The target was a DUF4248 domain-containing protein from Parabacteroides, and the sequence used may represent one domain of it. The binder was a 123-residue nanobody, numbered sequentially along its chain rather than by an antibody scheme.

Target sequence: MKPTTYSMKELSAMYFPHSSIRSAGVQLKRWFVYNKPLMQALTDAGYYNGQKILTPKQVTLVFDYLGEP

Starting nanobody: QVQLQESGGGLVQAGGSLRLSCTASGRTDIIVSVGWFRQAPGKDREFVAAISFVRGRTDNAGSVKGRFTISRDNAKNTVYLQMNSLKPEDTAVYYCAAGFTSLTRKEEDYEYWGQGTQVTVSS

This is the structural model for those sequences.
Amino acid sequence: MKPTTYSMKELSAMYFPHSSIRSAGVQLKRWFVYNKPLMQALTDAGYYNGQKILTPKQVTLVFDYLGEP
Amino acid sequence: QVQLQESGGGLVQAGGSLRLSCTASGRTDIIVSVGWFRQAPGKDREFVAAISFVRGRTDNAGSVKGRFTISRDNAKNTVYLQMNSLKPEDTAVYYCAAGFTSLTRKEEDYEYWGQGTQVTVSS
Repeated sequence: MKPTTYSMKELSAMYFPHSSIRSAGVQLKRWFVYNKPLMQALTDAGYYNGQKILTPKQVTLVFDYLGEP
Repeated sequence: QVQLQESGGGLVQAGGSLRLSCTASGRTDIIVSVGWFRQAPGKDREFVAAISFVRGRTDNAGSVKGRFTISRDNAKNTVYLQMNSLKPEDTAVYYCAAGFTSLTRKEEDYEYWGQGTQVTVSS
């Protein structure tokens, strides 16, 4: 898996391929909120509520905590 | 707030099979992974197997590799542990646990725990 940027929509669809885009987005954000170490690491890397495109560092953090989709 | 309930334990002869179930209720949409742990009398609780809800990846402890299979039924909010070729050494209380992180063998990474189900394997 190459390090890269992904939008929240892209990541959500990768994690929840059988859900609508809206449902997948809600669910991924829910996973962020309940994984406190992940949310802290993302915030330290500049993540903010409403962010639409994640940096490569932020994507790497998501994959490290939730597993690669 | 997630509640987990194990079932399927019991008494079985060596060489036999059992299937354990772990049924989740409450906020089940927050769960990323489920693991099974076991504790024999007088011993520390040990990792048995885990399944990630991301792509269904699994991890099994070496002591149960090839004999136990963890699987998931999303429609029933249930994770199963199929235990084949049971040995007296498998006798323990089996716990399911749910967490927010990908596959891990560490107990501290699991936030919610069931009450446990007894598995007894007689020779």

The site on the target combined helical residues (Tyr15, Gln27, Arg30, Trp31, Tyr34, Tyr65 and Leu66) with loop residues (Asn35, Gly67, Glu68 and Pro69). All structures and outcomes here came from computational prediction, and none from an assay. Each mutant carried one swap and was compared with the current lead, initially the starting nanobody.

Ser102Ala changed a CDR3 residue that lay against the target's Leu66 and shared a backbone-to-backbone hydrogen bond with its Tyr65. The mutant ranked lower than the starting design. Alanine kept both interactions, which needed no hydroxyl, while the binder's neighboring Thr101 lost its hydrogen bond to the target's Asn35. Whether that loss caused the drop was unclear.

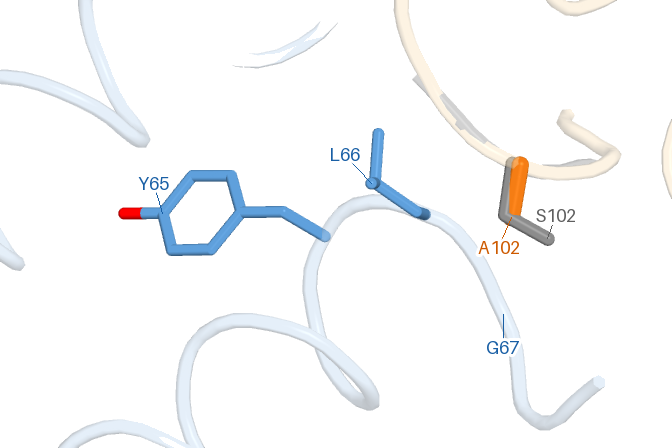
Ser102Ala is shown near the target's Tyr65, Leu66 and Gly67, with the old side chain in gray, the new one in orange and target residues in blue. These views use one predicted model apiece and draw its polar contacts as dashes; some don't hold up in repeat predictions, and the text doesn't count them.

Val34Met lengthened a CDR1 side chain that had no consistent contact with the target. The modelled interface was essentially unchanged, and the swap was not kept. Methionine made no lasting contact either, so the position probably lay outside the binding surface.

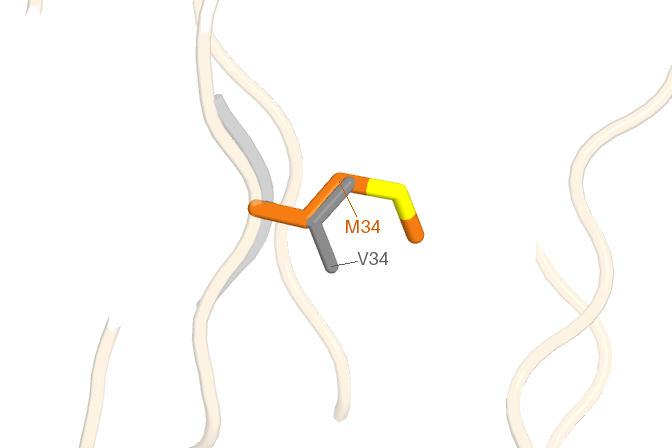
Val34Met is shown with no target residue near enough to draw.

Ile31Phe put an aromatic ring in CDR1, where isoleucine had only grazed the target's Trp31. The swap was predicted to destabilize the complex. The new residue's backbone hydrogen-bonded to that tryptophan, but the ring found no packing partner, and the binder's Thr101 lost its bond to the target's Asn35. The added bulk may have shifted how the loops sat.

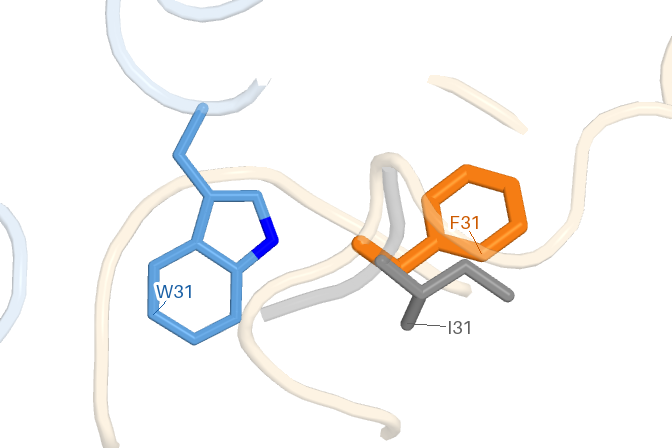
Ile31Phe is shown beside the target's Trp31.

Val32Leu enlarged a CDR1 residue that rested on the target's Trp31. This mutant ranked far lower. The prediction settled on no reliable binding arrangement, so its contacts could not be read. Leucine is just as hydrophobic as valine but longer and differently branched, which suggested a tight limit on size or shape here.

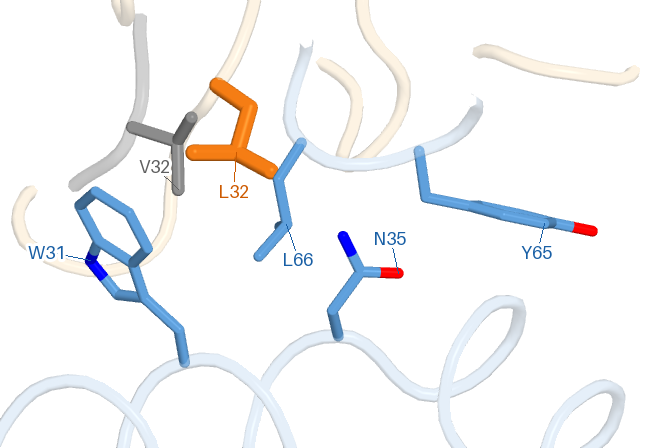
Val32Leu is shown with the target's Trp31, Asn35, Tyr65 and Leu66.

Thr101Ser removed a methyl group from a CDR3 residue that hydrogen-bonded to the target's Asn35 and pressed against its Tyr65. The modelled interface improved, and the mutant became the current lead. Serine preserved the hydrogen bond and gave up the Tyr65 contact. The hydroxyl seemed to be the useful part, and dropping the methyl may have let the loop settle more easily.

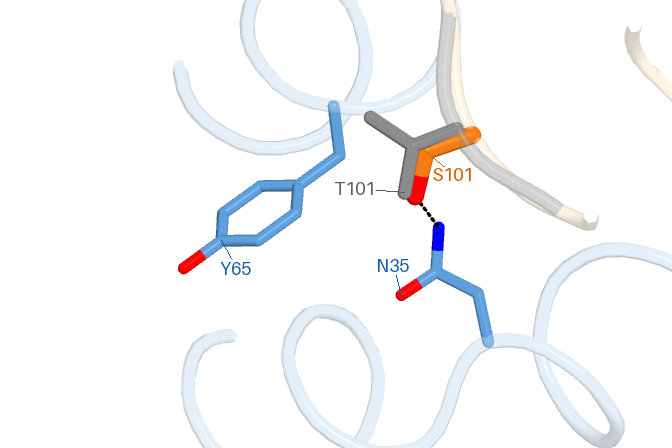
Thr101Ser is shown between the target's Asn35 and Tyr65.

Arg27Gln neutralized a CDR1 residue that hydrogen-bonded to the target's Tyr34 and sat near the target's Arg30, another positive charge. The mutant was expected to be a stronger binder, and the swap joined Thr101Ser in the current lead. Glutamine only brushed those target residues, and the binder's Ile30 stopped packing against Arg30. Since the gain came with less contact, relief of charge repulsion was the likeliest explanation.

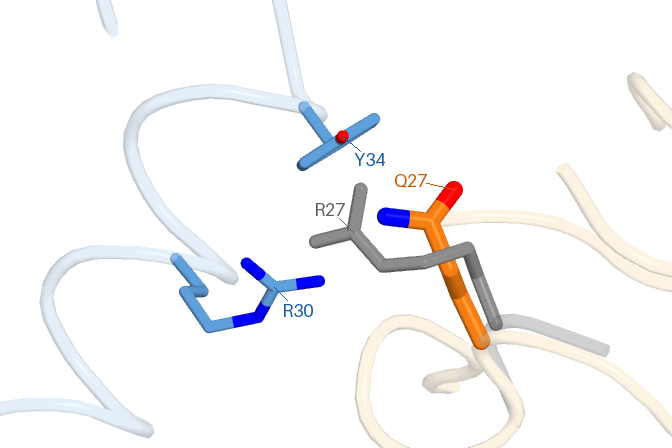
Arg27Gln is shown near the target's Arg30 and Tyr34.

Phe100Ile replaced a CDR3 ring that lay against the target's Tyr34 and Asn35, at a position whose backbone also hydrogen-bonded to Asn35. The modelled interface deteriorated. Isoleucine held the Asn35 interactions but no longer packed on Tyr34. The binder's Gln27 now leaned on that tyrosine, while its Arg57 lost a hydrogen bond to the backbone of the target's Glu68. Hydrophobicity alone apparently could not replace a flat ring.

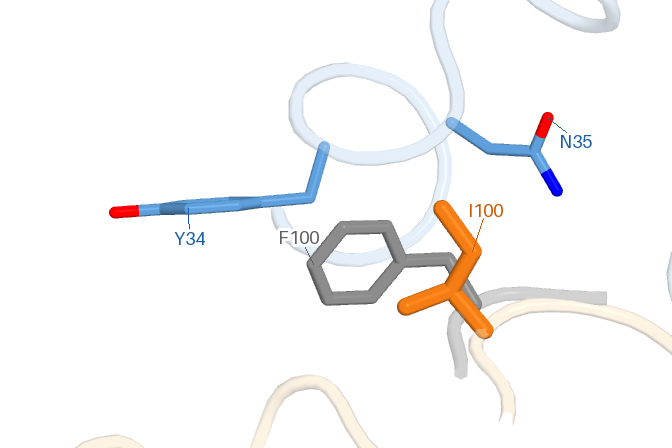
Phe100Ile is shown against the target's Tyr34 and Asn35.

Val54Asn introduced an amide in CDR2, where valine had nestled against the target's Tyr15 and Trp31. The swap was predicted to destabilize the complex severely. Asparagine still touched Tyr15 and formed hydrogen bonds to the target's backbone at Leu66, Gly67 and Glu68, but it lost Trp31. New hydrogen bonds come at the cost of stripping water from polar groups, and these probably could not make up for the missing nonpolar contact.

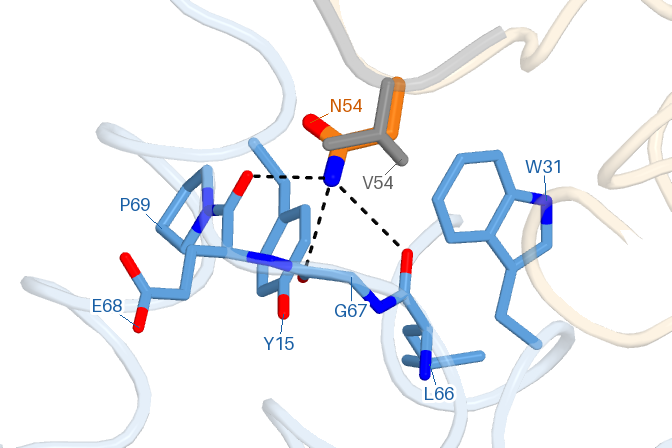
Val54Asn is shown among the target's Tyr15, Trp31 and the stretch from Leu66 to Pro69.

Phe100Tyr added a hydroxyl to the CDR3 ring that met the target's Tyr34 and Asn35. The mutant ranked about level with the current lead, which stayed in place. Tyrosine reproduced the packing and the backbone hydrogen bond to Asn35. The ring seemed to do the work, with the hydroxyl tolerated but unused.

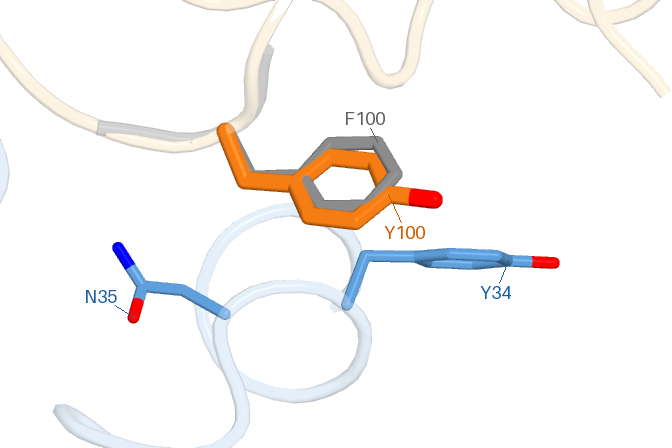
Phe100Tyr is shown alongside the target's Tyr34 and Asn35.

Phe100Ser exchanged that same ring, the partner of the target's Tyr34 and Asn35, for a small polar side chain. A weaker binder was expected. Serine kept the Asn35 interactions and hydrogen-bonded to the backbone of Tyr34, but did not pack against it. As with isoleucine, losing the aromatic surface was the likely cost.

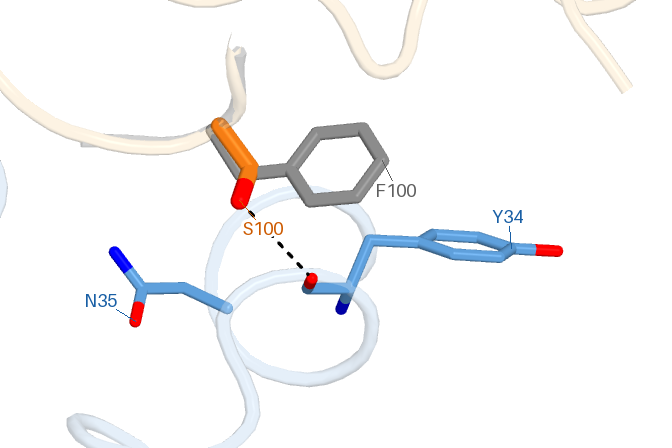
Phe100Ser is shown next to the target's Tyr34 and Asn35.

Ile30Leu moved the branch point of a CDR1 side chain that sat on the target's Tyr34. The mutant ranked lower. Leucine touched both Tyr34 and the target's Arg30, while the binder's Asp29 no longer packed against that arginine. Leucine may have displaced its neighbor, though so modest a rearrangement did not clearly explain the result.

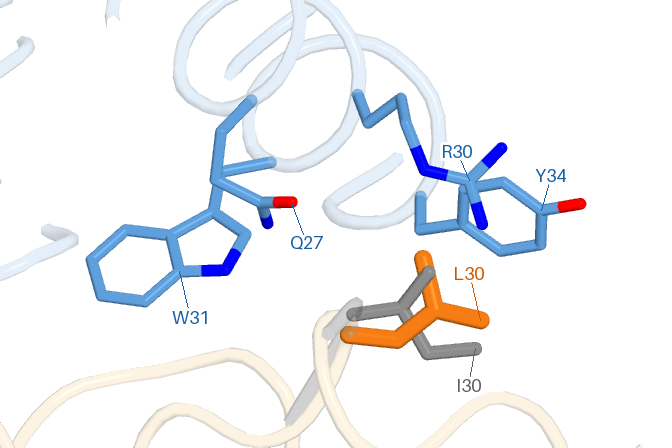
Ile30Leu is shown with the target's Gln27, Arg30, Trp31 and Tyr34.

Ser102Ala was tried again, now on the lead carrying Thr101Ser + Arg27Gln. The serine still touched the target's Leu66 and bonded backbone to backbone with its Tyr65. This time the ranking hardly moved, and serine was retained. Alanine again preserved those contacts, and the binder's residue 101 again lost its hydrogen bond to the target's Asn35. That loss therefore could not explain the earlier drop by itself, and the swap's effect appeared to depend on the surrounding sequence.

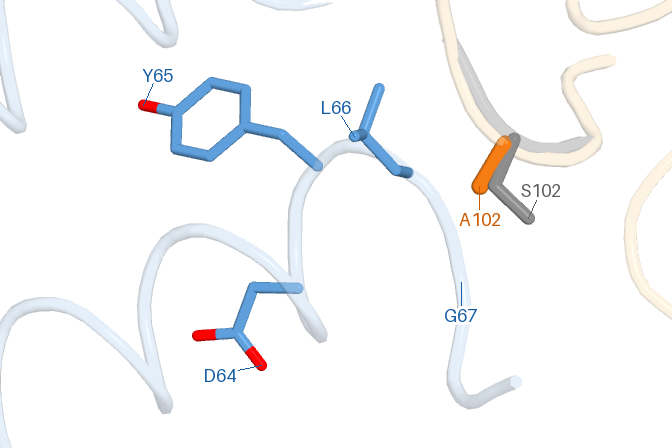
Ser102Ala is shown beside the target's Asp64, Tyr65, Leu66 and Gly67.

Asp29Trp replaced a CDR1 residue that formed a salt bridge with the target's Arg30, packed against the target's Gln27 and Arg30, and used its backbone to hydrogen-bond to the target's Gln27 and Trp31. The swap was predicted to destabilize the complex. Tryptophan maintained the backbone bonds and lay against Arg30, but the salt bridge and the Gln27 packing disappeared. An opposite charge probably suited that arginine better than a large ring did.

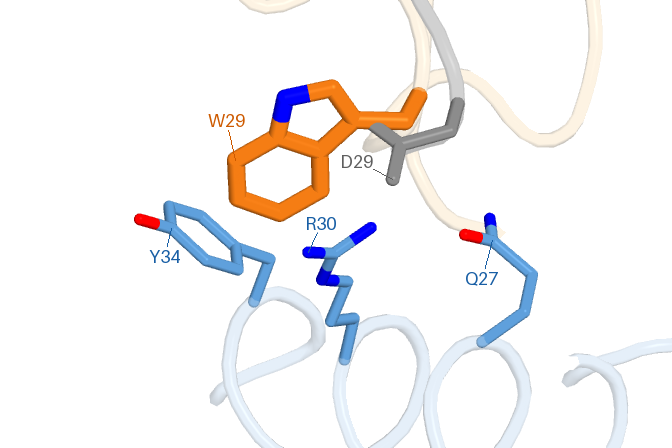
Asp29Trp is shown near the target's Gln27, Arg30 and Tyr34.

Ile31Trp placed the largest aromatic side chain at the CDR1 position where isoleucine skimmed the target's Trp31. The modelled interface deteriorated sharply. Like phenylalanine, the new residue made a backbone hydrogen bond to the target's Trp31 and added no packing. The contacts did not account for the drop, but both results fitted the idea that bulk here disturbed the binder's own loop.

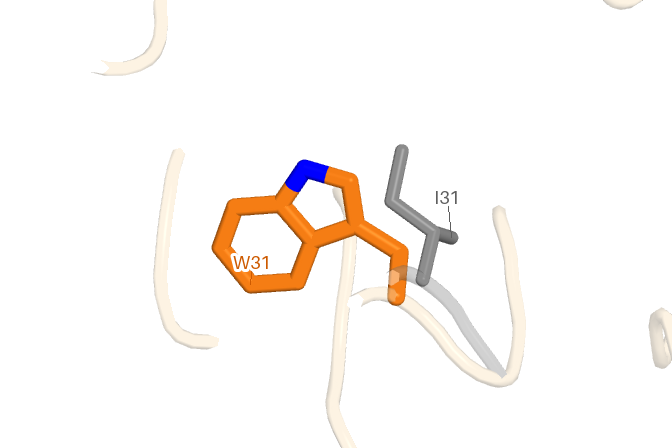
Ile31Trp is shown without target residues, none being close enough to draw.

Val54Arg put a long, charged side chain in place of the CDR2 valine that touched the target's Tyr15 and Trp31. The mutant was expected to be a much weaker binder. No dependable docked structure emerged, so the reason could only be inferred. Together with asparagine, arginine suggested that this spot needed a compact nonpolar group.

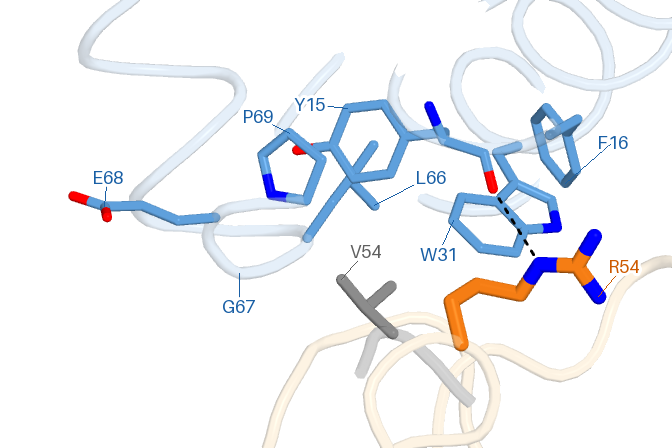
Val54Arg is shown among the target's Tyr15, Phe16, Trp31 and the stretch from Leu66 to Pro69.

Phe100Gln substituted a flexible amide for the CDR3 ring lying on the target's Tyr34 and Asn35. It ranked far below the current lead. Glutamine touched Tyr34, hydrogen-bonded to its backbone and kept the binder's backbone bond to Asn35. However, the packing on Asn35 was lost, as was the bond from the binder's Ser101 to that residue. Merely reaching Tyr34 was apparently not enough, since only aromatic residues at position 100 had held the ranking.

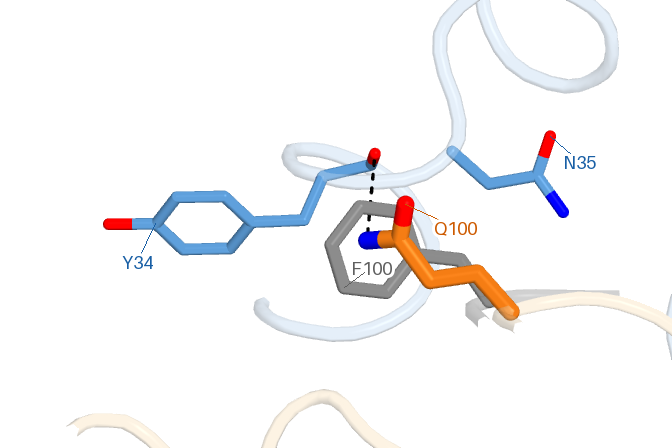
Phe100Gln is shown by the target's Tyr34 and Asn35.

Phe53Val shrank a CDR2 residue that had made no sustained contact with the target. The swap was predicted to stabilize the complex and was carried into the current lead. Valine packed against the target's Trp31, although the binder's Asp29 lost its packing on the target's Arg30 while keeping the salt bridge. The smaller side chain probably fitted beside the tryptophan where the ring could not.

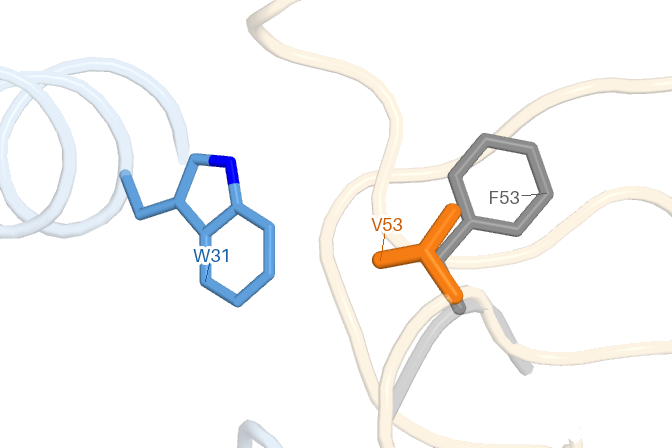
Phe53Val is shown next to the target's Trp31.

The best design overall was Arg27Gln + Phe53Val + Thr101Ser. It ranked far higher than the starting nanobody, and its interface was predicted with confidence. In that model the binder's Gln27 also hydrogen-bonded to the target's Tyr34.

Final nanobody: QVQLQESGGGLVQAGGSLRLSCTASGQTDIIVSVGWFRQAPGKDREFVAAISVVRGRTDNAGSVKGRFTISRDNAKNTVYLQMNSLKPEDTAVYYCAAGFSSLTRKEEDYEYWGQGTQVTVSS

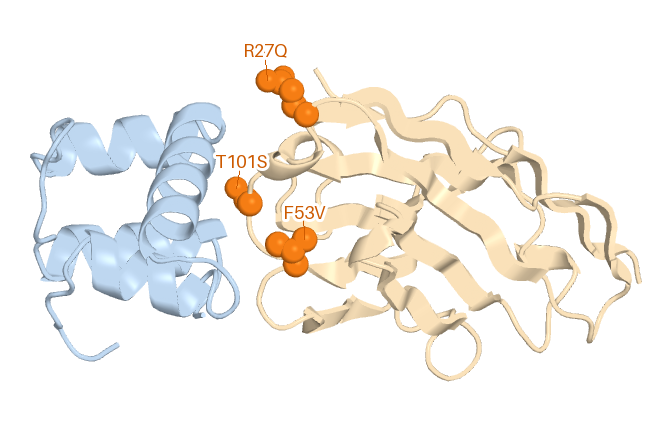
The whole final complex is shown with the target in pale blue, the binder in pale orange and the side chains that differ from the start as orange spheres.

The predictions favored compact nonpolar side chains around the target's Trp31, supplied by the binder's Val32, Val53 and Val54, the last also reaching the target's Tyr15. At the target's Tyr34 they favored an aromatic ring at binder position 100, either phenylalanine or tyrosine, with the binder's Ile30 alongside. Near the target's Arg30 they preferred a negative charge at binder position 29 and a neutral polar residue at 27. Serine suited binder position 101, offering a hydroxyl to the target's Asn35, and alanine brought no advantage over serine at 102. The binder's Arg55 and Arg57 hydrogen-bonded to the target's backbone at Pro69 and Glu68 respectively, but neither was varied, so their importance remained unknown.

The predictions disfavored a positive charge at binder position 27, leucine at 30 or 32, aromatic bulk at 29, 31 or 53, polar or charged groups at 54, and the non-aromatic residues tried at 100. In these models, extra hydrogen bonds did not compensate for giving up a close fit against the target's Trp31 or Tyr34.